Client: Which surface of the target does this nanobody cover? The target is a GAF domain-containing protein from Phyllobacteriaceae.

Target sequence: MTMKLSGHDVDLDEPATVYEDRFTPGLFFSHLSQAIRYVACIPIGKQSGSVSIVSQSGLQFGVAEINVLHDHLLRSRAAKANPTAF

Starting nanobody: QVKLEESGGGSVQAGGSLRLSCAASGHIPRYYDMGWFRQVPGKEREGVARIATNTGIAWYADSVRDRFTISQDNAKNTVYLQMNSLKLEDTAIYYCTLLRLATPDDRRSYRVWGQGTQVTVSS

In silico complex, binder last:
Amino acid sequence: MTMKLSGHDVDLDEPATVYEDRFTPGLFFSHLSQAIRYVACIPIGKQSGSVSIVSQSGLQFGVAEINVLHDHLLRSRAAKANPTAF
Amino acid sequence: QVKLEESGGGSVQAGGSLRLSCAASGHIPRYYDMGWFRQVPGKEREGVARIATNTGIAWYADSVRDRFTISQDNAKNTVYLQMNSLKLEDTAIYYCTLLRLATPDDRRSYRVWGQGTQVTVSS
């Protein structure tokens, strides 16, 4: 599933990695959609302000972009079968 | 086990340049990043630069942004740190690191450290 964000085609099915800080080990996901859902589920009081997702195609998403992508995933779930949780 | 070998350290005058190299060998994990940390004696190690080996995307400490460049040669499992416009405060032991990424199926993450290479910047 793809969408445009800031002029880029975003492939929600490609691999992606969550980084909670620039220099800590990251968490790899097979699908960008899983990484987005993971970050969206972090309690607000525990989320680092520097959290980011890097897709395998080289796109980077900060908190604002993650929220937009998550809202898109929620709309897409209403139109399709619910995705299996991580 | 993963083995990291650094090279390229040494002494240089302020304003000069150095290039560090780090080759990874052995049982390299399927998902990993590489990077550089540095340590001034008596202080904790601090991150300098990191590269996501699957994408080439790099991160830098604010203190080295625009002066240092991390790059890679994936065919050789090697990363480089080009250090330009060196300052006295860049004097430190520089450690190469490999960062194994966790996955949902295996939440272990870990770091492997090189032996370190001294960089000394003099006025």

Consultant: It covers a loop, R22 to G26, the flanking strands that carry Y19 and L27 to F29, and a neighboring patch around V54. Numbering is sequential along each chain and follows no antibody scheme. All structures and binding changes here are computed predictions, with nothing measured.

Client: Each step starts from the best design so far, the parent. What comes of R107→Y in CDR3, where arginine lies against the target's L27?

Consultant: The predicted effect is negative, so the starting design remains the parent. The variant has no reliably placed complex, which leaves the cause uncertain. A rigid ring may fit less easily here than a flexible chain.

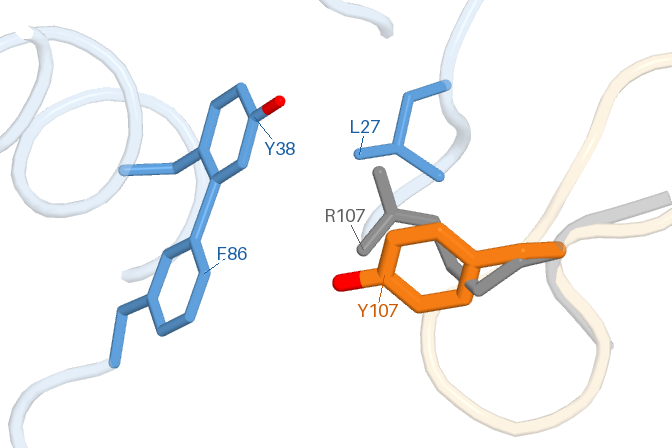
R107→Y is shown near target L27, Y38 and F86, with the old side chain gray, the new one orange and target residues blue. Each close-up shows one of several predicted models, with close polar atoms joined by dashes; a bond that most other predictions lack is treated as absent in the text.

Client: And W59→V in CDR2? The tryptophan touches the target's Y19, R22 and V54.

Consultant: The modelled interface improves, and V59 is carried forward. Valine touches only R22, and the binder's R50 loses its hydrogen bond to the backbone of target T24. These losses don't explain the gain, though the bulky indole may have crowded its neighbors.

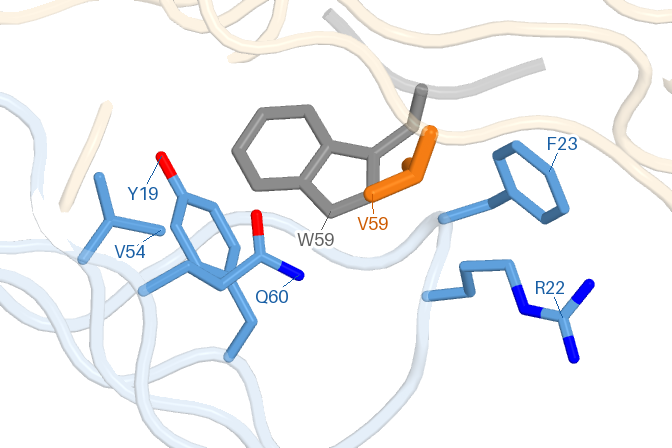
W59→V is shown with target Y19, R22, F23, V54 and Q60.

Client: Y110 in CDR3 only grazes the target's P25. What about Y110→R?

Consultant: The prediction is essentially unchanged, and Y110 stays. Arginine finds no lasting partner, while the binder's T55 gains contact with target V54 and its S109 loses target P25. Position 110 seems peripheral.

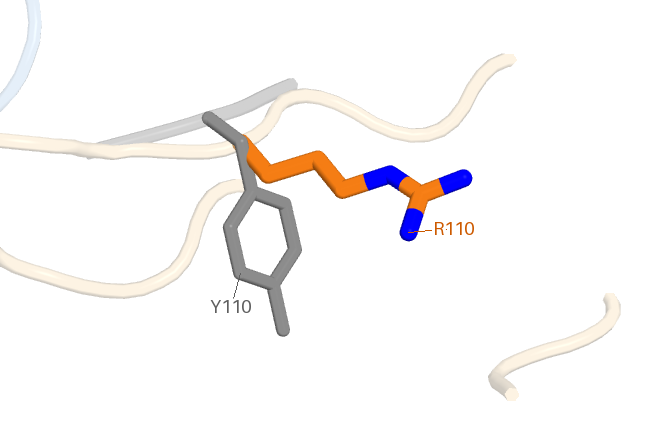
Y110→R is shown, with no target residue near enough to draw.

Client: In CDR1, D33 rests against the target's Y19 and hydrogen-bonds to it. How does D33→H fare?

Consultant: It is strongly disfavored by the calculation and is dropped. No dependable binding arrangement emerges. A carboxylate is a good acceptor for a tyrosine hydroxyl, and the larger, mostly neutral histidine probably cannot reproduce that pairing.

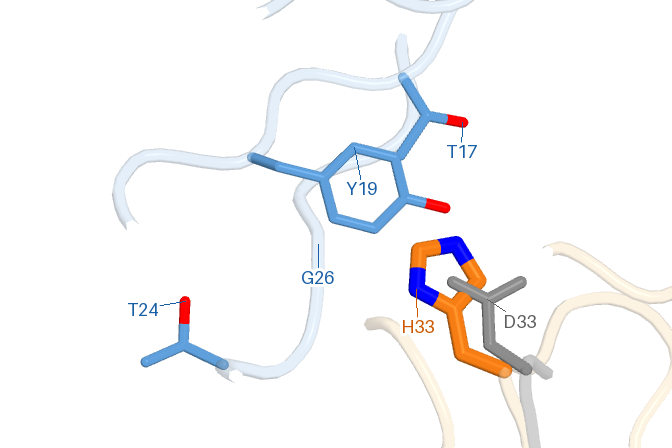
D33→H is overlaid on the parent's pose, with target T17, Y19, T24 and G26.

Client: What of Y31→F, also in CDR1, where tyrosine meets the target's F28?

Consultant: The predicted effect is neutral, so the parent keeps tyrosine. Phenylalanine meets F28 too, which suggests that the hydroxyl contributes little.

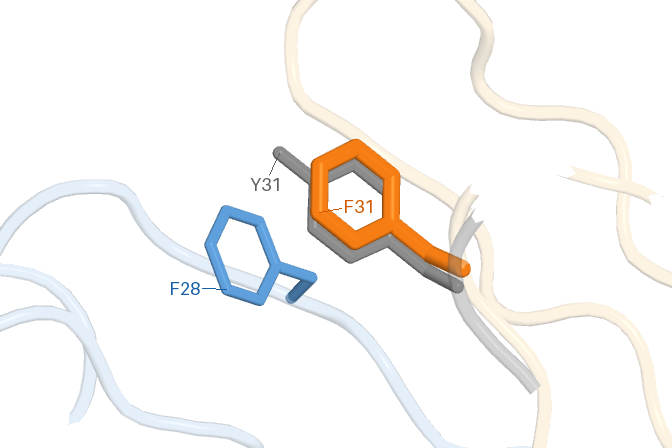
Y31→F is shown beside target F28.

Client: R50 in CDR2 lies against the target's Y19 and F23 and hydrogen-bonds to the backbone of its R22. What does R50→Y do?

Consultant: It brings a large predicted loss, and R50 stays. The variant cannot be positioned with confidence. Arginine can lie along aromatic rings while donating hydrogen bonds to a backbone carbonyl, and tyrosine likely lacks the geometry to do both here.

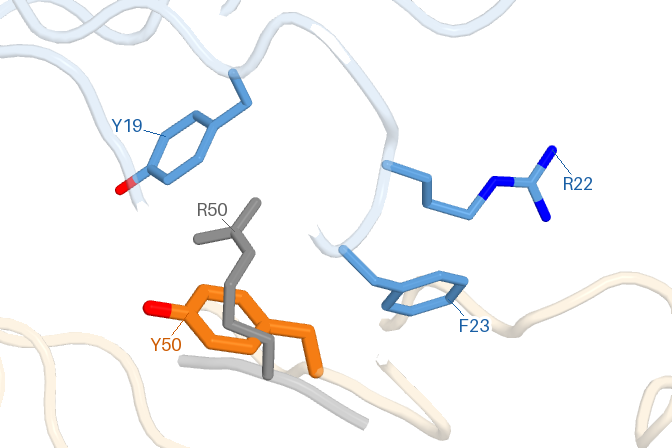
R50→Y is shown with target Y19, R22 and F23.

Client: Nearby in CDR2, A52 just brushes the target's Y19. What happens with A52→Y?

Consultant: The modelled interface deteriorates sharply, so alanine is retained. There is no trustworthy pose to inspect. With the binder's D33 and R50 already around target Y19, I infer that there is little room for another ring.

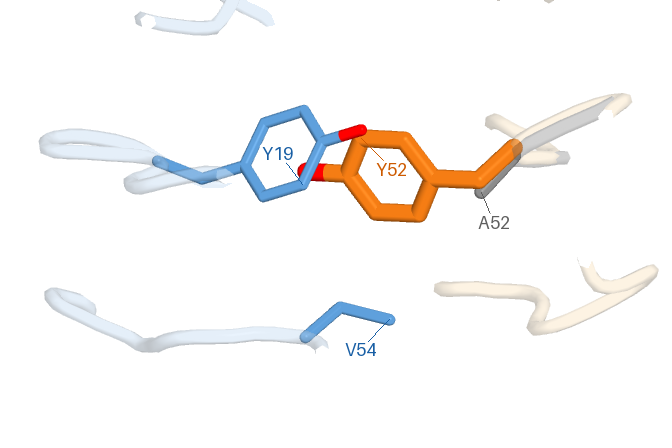
A52→Y is overlaid on the parent's pose, with target Y19 and V54.

Client: How about P104→F in CDR3? The proline touches the target's F29.

Consultant: That variant is a poorer predicted binder and is set aside. Phenylalanine keeps F29 and also reaches target F86, so the contacts alone don't account for it. Proline restricts the backbone, and its hold on the loop's shape may be worth more than added hydrophobic surface.

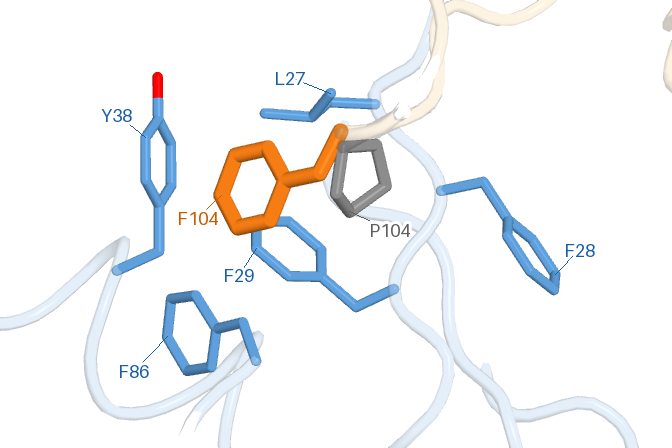
P104→F is shown with target L27, F28, F29, Y38 and F86.

Client: Its neighbor T103 sits against the target's F28. What about T103→W?

Consultant: The predicted effect is strongly negative, and threonine stays. The complex is too uncertain to assign contacts. The adjacent binder residue, A102, forms backbone hydrogen bonds with target G26 and F28, and an indole might obstruct that close approach of the main chains.

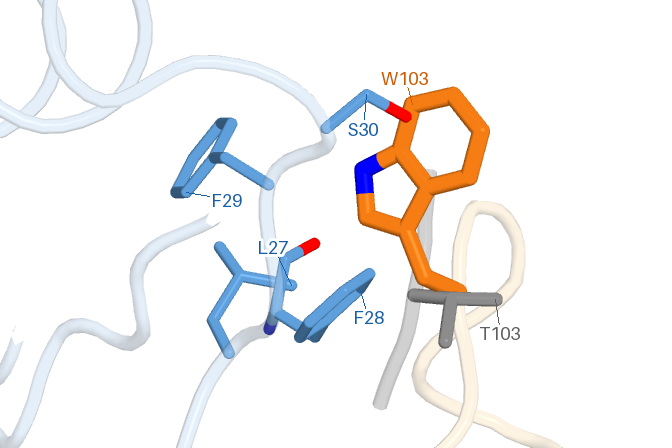
T103→W is overlaid on the parent's pose, with target L27, F28, F29 and S30.

Client: Back in CDR2, T55 contacts the target's Q56 and G58. How does T55→I compare?

Consultant: It comes out about level in the calculation and is not adopted. Isoleucine keeps only the Q56 contact. Trading a hydroxyl for more hydrocarbon seems to matter little beside this polar loop residue.

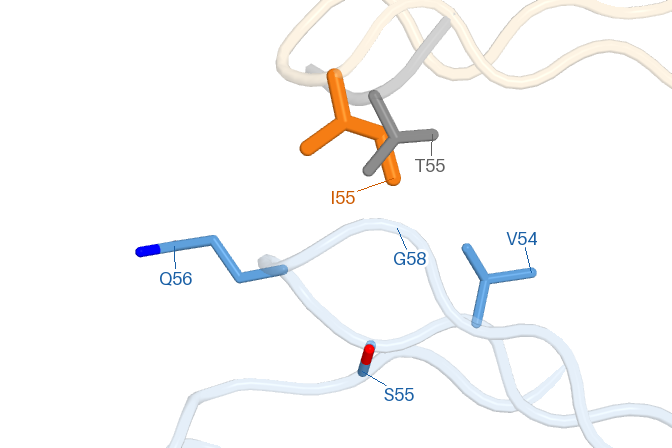
T55→I is shown with target V54, S55, Q56 and G58.

Client: And R107→Q, replacing the CDR3 arginine that leans on target L27?

Consultant: The modelled interface holds steady, and the parent keeps arginine. Glutamine makes no consistent contact, so both the charge and the touch on L27 look dispensable. The earlier loss with tyrosine therefore more likely reflects the ring it introduces.

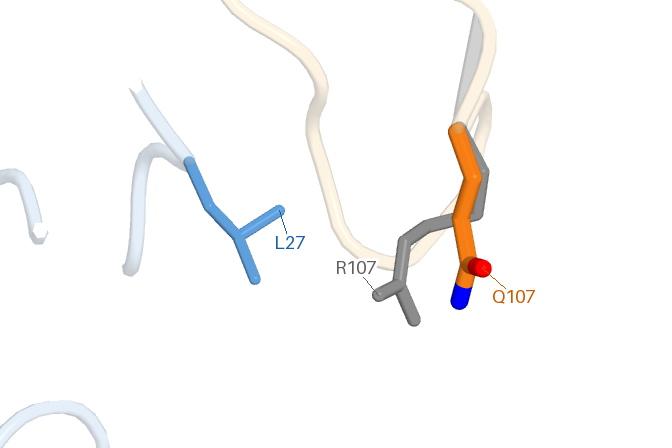
R107→Q is shown beside target L27.

Client: L101 in CDR3 touches the target's T17 and G26 in this parent. What follows from L101→V?

Consultant: A predicted gain follows, and V101 joins V59 in the parent. Valine contacts G26 and F28, while the binder's Y31 loses target F28 and its R107 loses target L27. A shorter, beta-branched side chain may suit the extended backbone here and sit more snugly against the target strand.

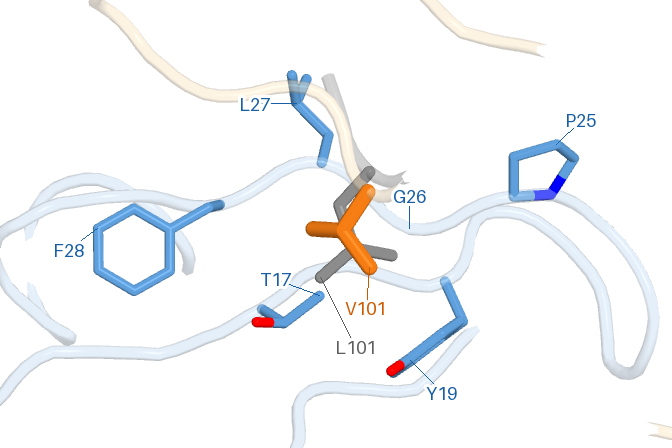
L101→V is shown with target T17, Y19, P25, G26, L27 and F28.

Client: That leaves Y31 in CDR1 without a stable partner. What does Y31→R do?

Consultant: It is favored by the calculation and enters the parent. Arginine reaches target F28, and the binder's P104 and R107 pick up contacts with target F29 and L27, respectively. A cation against an aromatic face is a plausible reason, though the shifts in CDR3 could also contribute.

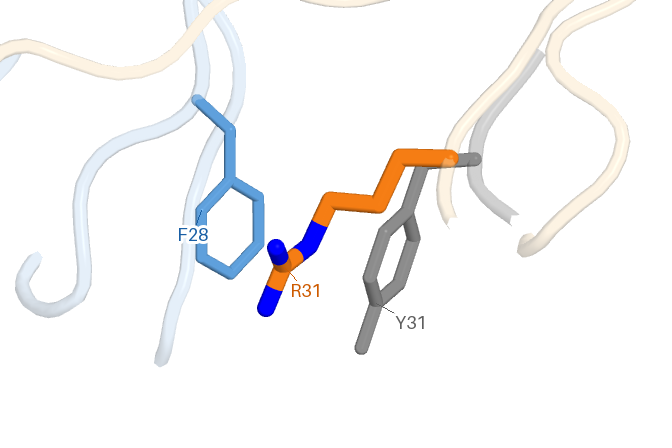
Y31→R is shown beside target F28.

Client: The binder's V101 lies against target G26 and F28. What about V101→T?

Consultant: There is no appreciable predicted change, so valine stays. Threonine keeps those contacts and adds target L27. The two side chains are similar in size and both beta-branched, which suggests that shape matters more here than polarity.

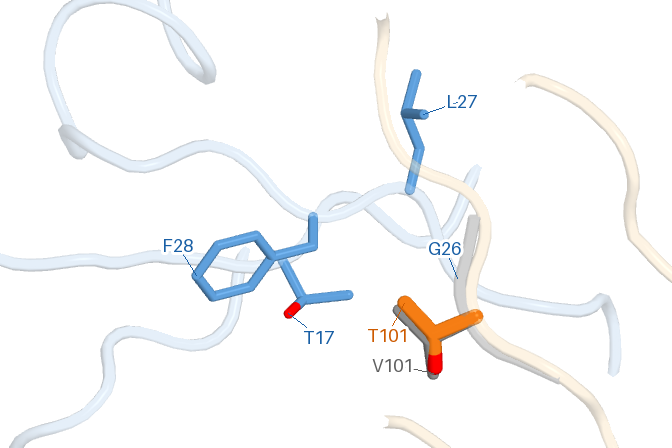
V101→T is shown with target T17, G26, L27 and F28.

Client: And V101→L, putting leucine back where valine meets target G26 and F28, now with the binder's R31 present?

Consultant: The modelled interface deteriorates, and V101 is kept. Leucine touches T17 as well as G26 and F28, while the binder's T55 loses target V54. Its longer reach may nudge the binder out of position, consistent with both compact residues faring better.

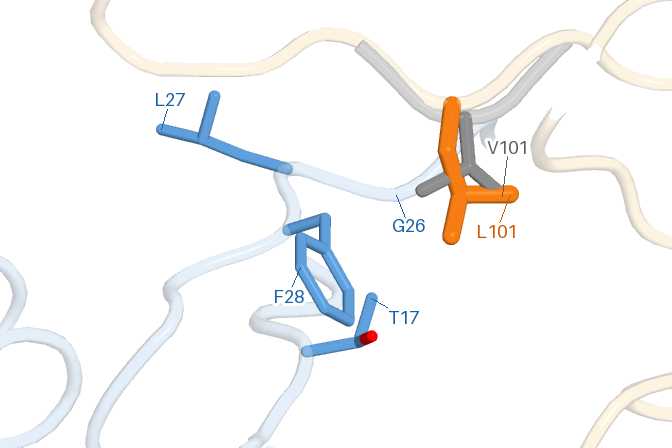
V101→L is shown with target T17, G26, L27 and F28.

Client: What is the result of D33→G, at the CDR1 aspartate that touches and hydrogen-bonds to target Y19?

Consultant: The predicted loss is large, and aspartate remains. No convincing complex forms in the model. Since both a larger and a smaller replacement fare badly, the missing carboxylate is the simplest explanation, although glycine may also loosen the backbone.

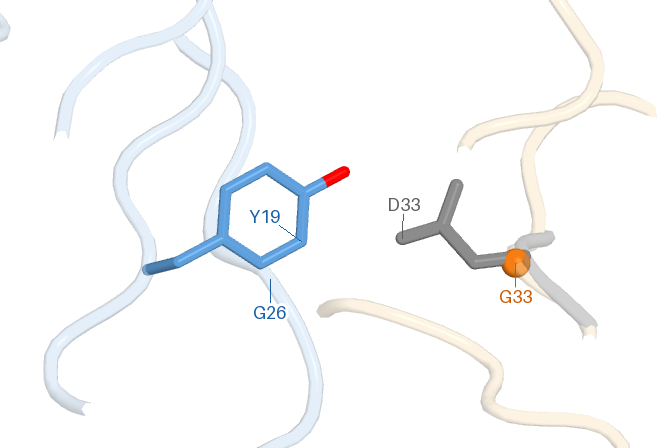
D33→G is overlaid on the parent's pose, with target Y19 and G26.

Client: How does T103→W fare in the parent carrying R31 and V101? The threonine still contacts target F28.

Consultant: It is again a far poorer predicted binder and is discarded. Its placement is once more unresolved. The nearby substitutions apparently do not make room for tryptophan.

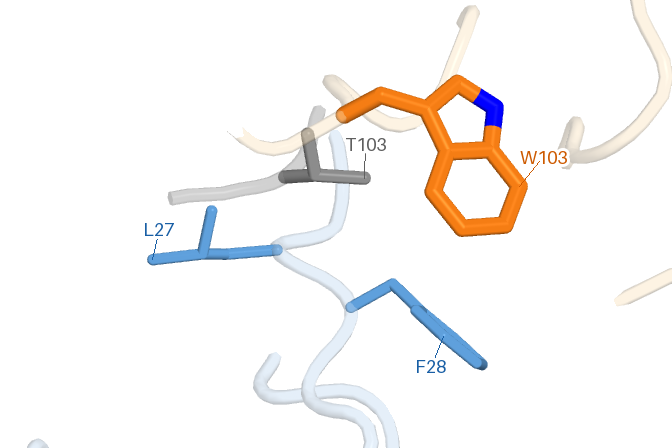
T103→W is overlaid on the parent's pose, with target L27 and F28.

Client: Which design comes out best overall?

Consultant: The one with Y31→R + W59→V + L101→V, a far better predicted binder than the start, with a confidently modelled interface.

Final sequence: QVKLEESGGGSVQAGGSLRLSCAASGHIPRRYDMGWFRQVPGKEREGVARIATNTGIAVYADSVRDRFTISQDNAKNTVYLQMNSLKLEDTAIYYCTLLRVATPDDRRSYRVWGQGTQVTVSS

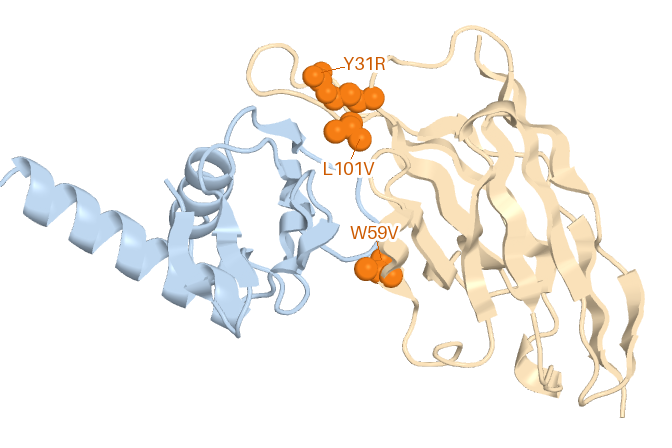
The whole final complex is shown with the target pale blue, the binder pale orange and the side chains that differ from the start as orange spheres.

Client: So what does this target want from a binder?

Consultant: The predictions favor aspartate at binder position 33 to hydrogen-bond with target Y19, and arginine at 50 to lie against Y19 and F23 while bonding to the R22 backbone. Along the target's G26 to F29, they favor a compact, beta-branched residue at binder position 101, threonine over tryptophan at 103 and proline over phenylalanine at 104, all around the backbone hydrogen bonds of A102. With V101 present, arginine is preferred to tyrosine at 31, facing target F28. At 59, beside target R22, valine is preferred to tryptophan.

The modelled framework also takes part, though no step tests it. The binder's D62 forms a salt bridge with target R22, its Y60 backbone hydrogen-bonds to that same residue, and its F37 meets target F23.

Binder positions 55, 107 and 110 tolerate isoleucine, glutamine and arginine, respectively, without predicted benefit. The calculations argue against giving up D33 or R50, lengthening 101 to leucine, and placing large aromatics at 52, 59, 103, 104 or 107. On this surface they tend to favor compact side chains around well-placed polar groups, even where a larger residue would touch more of the target.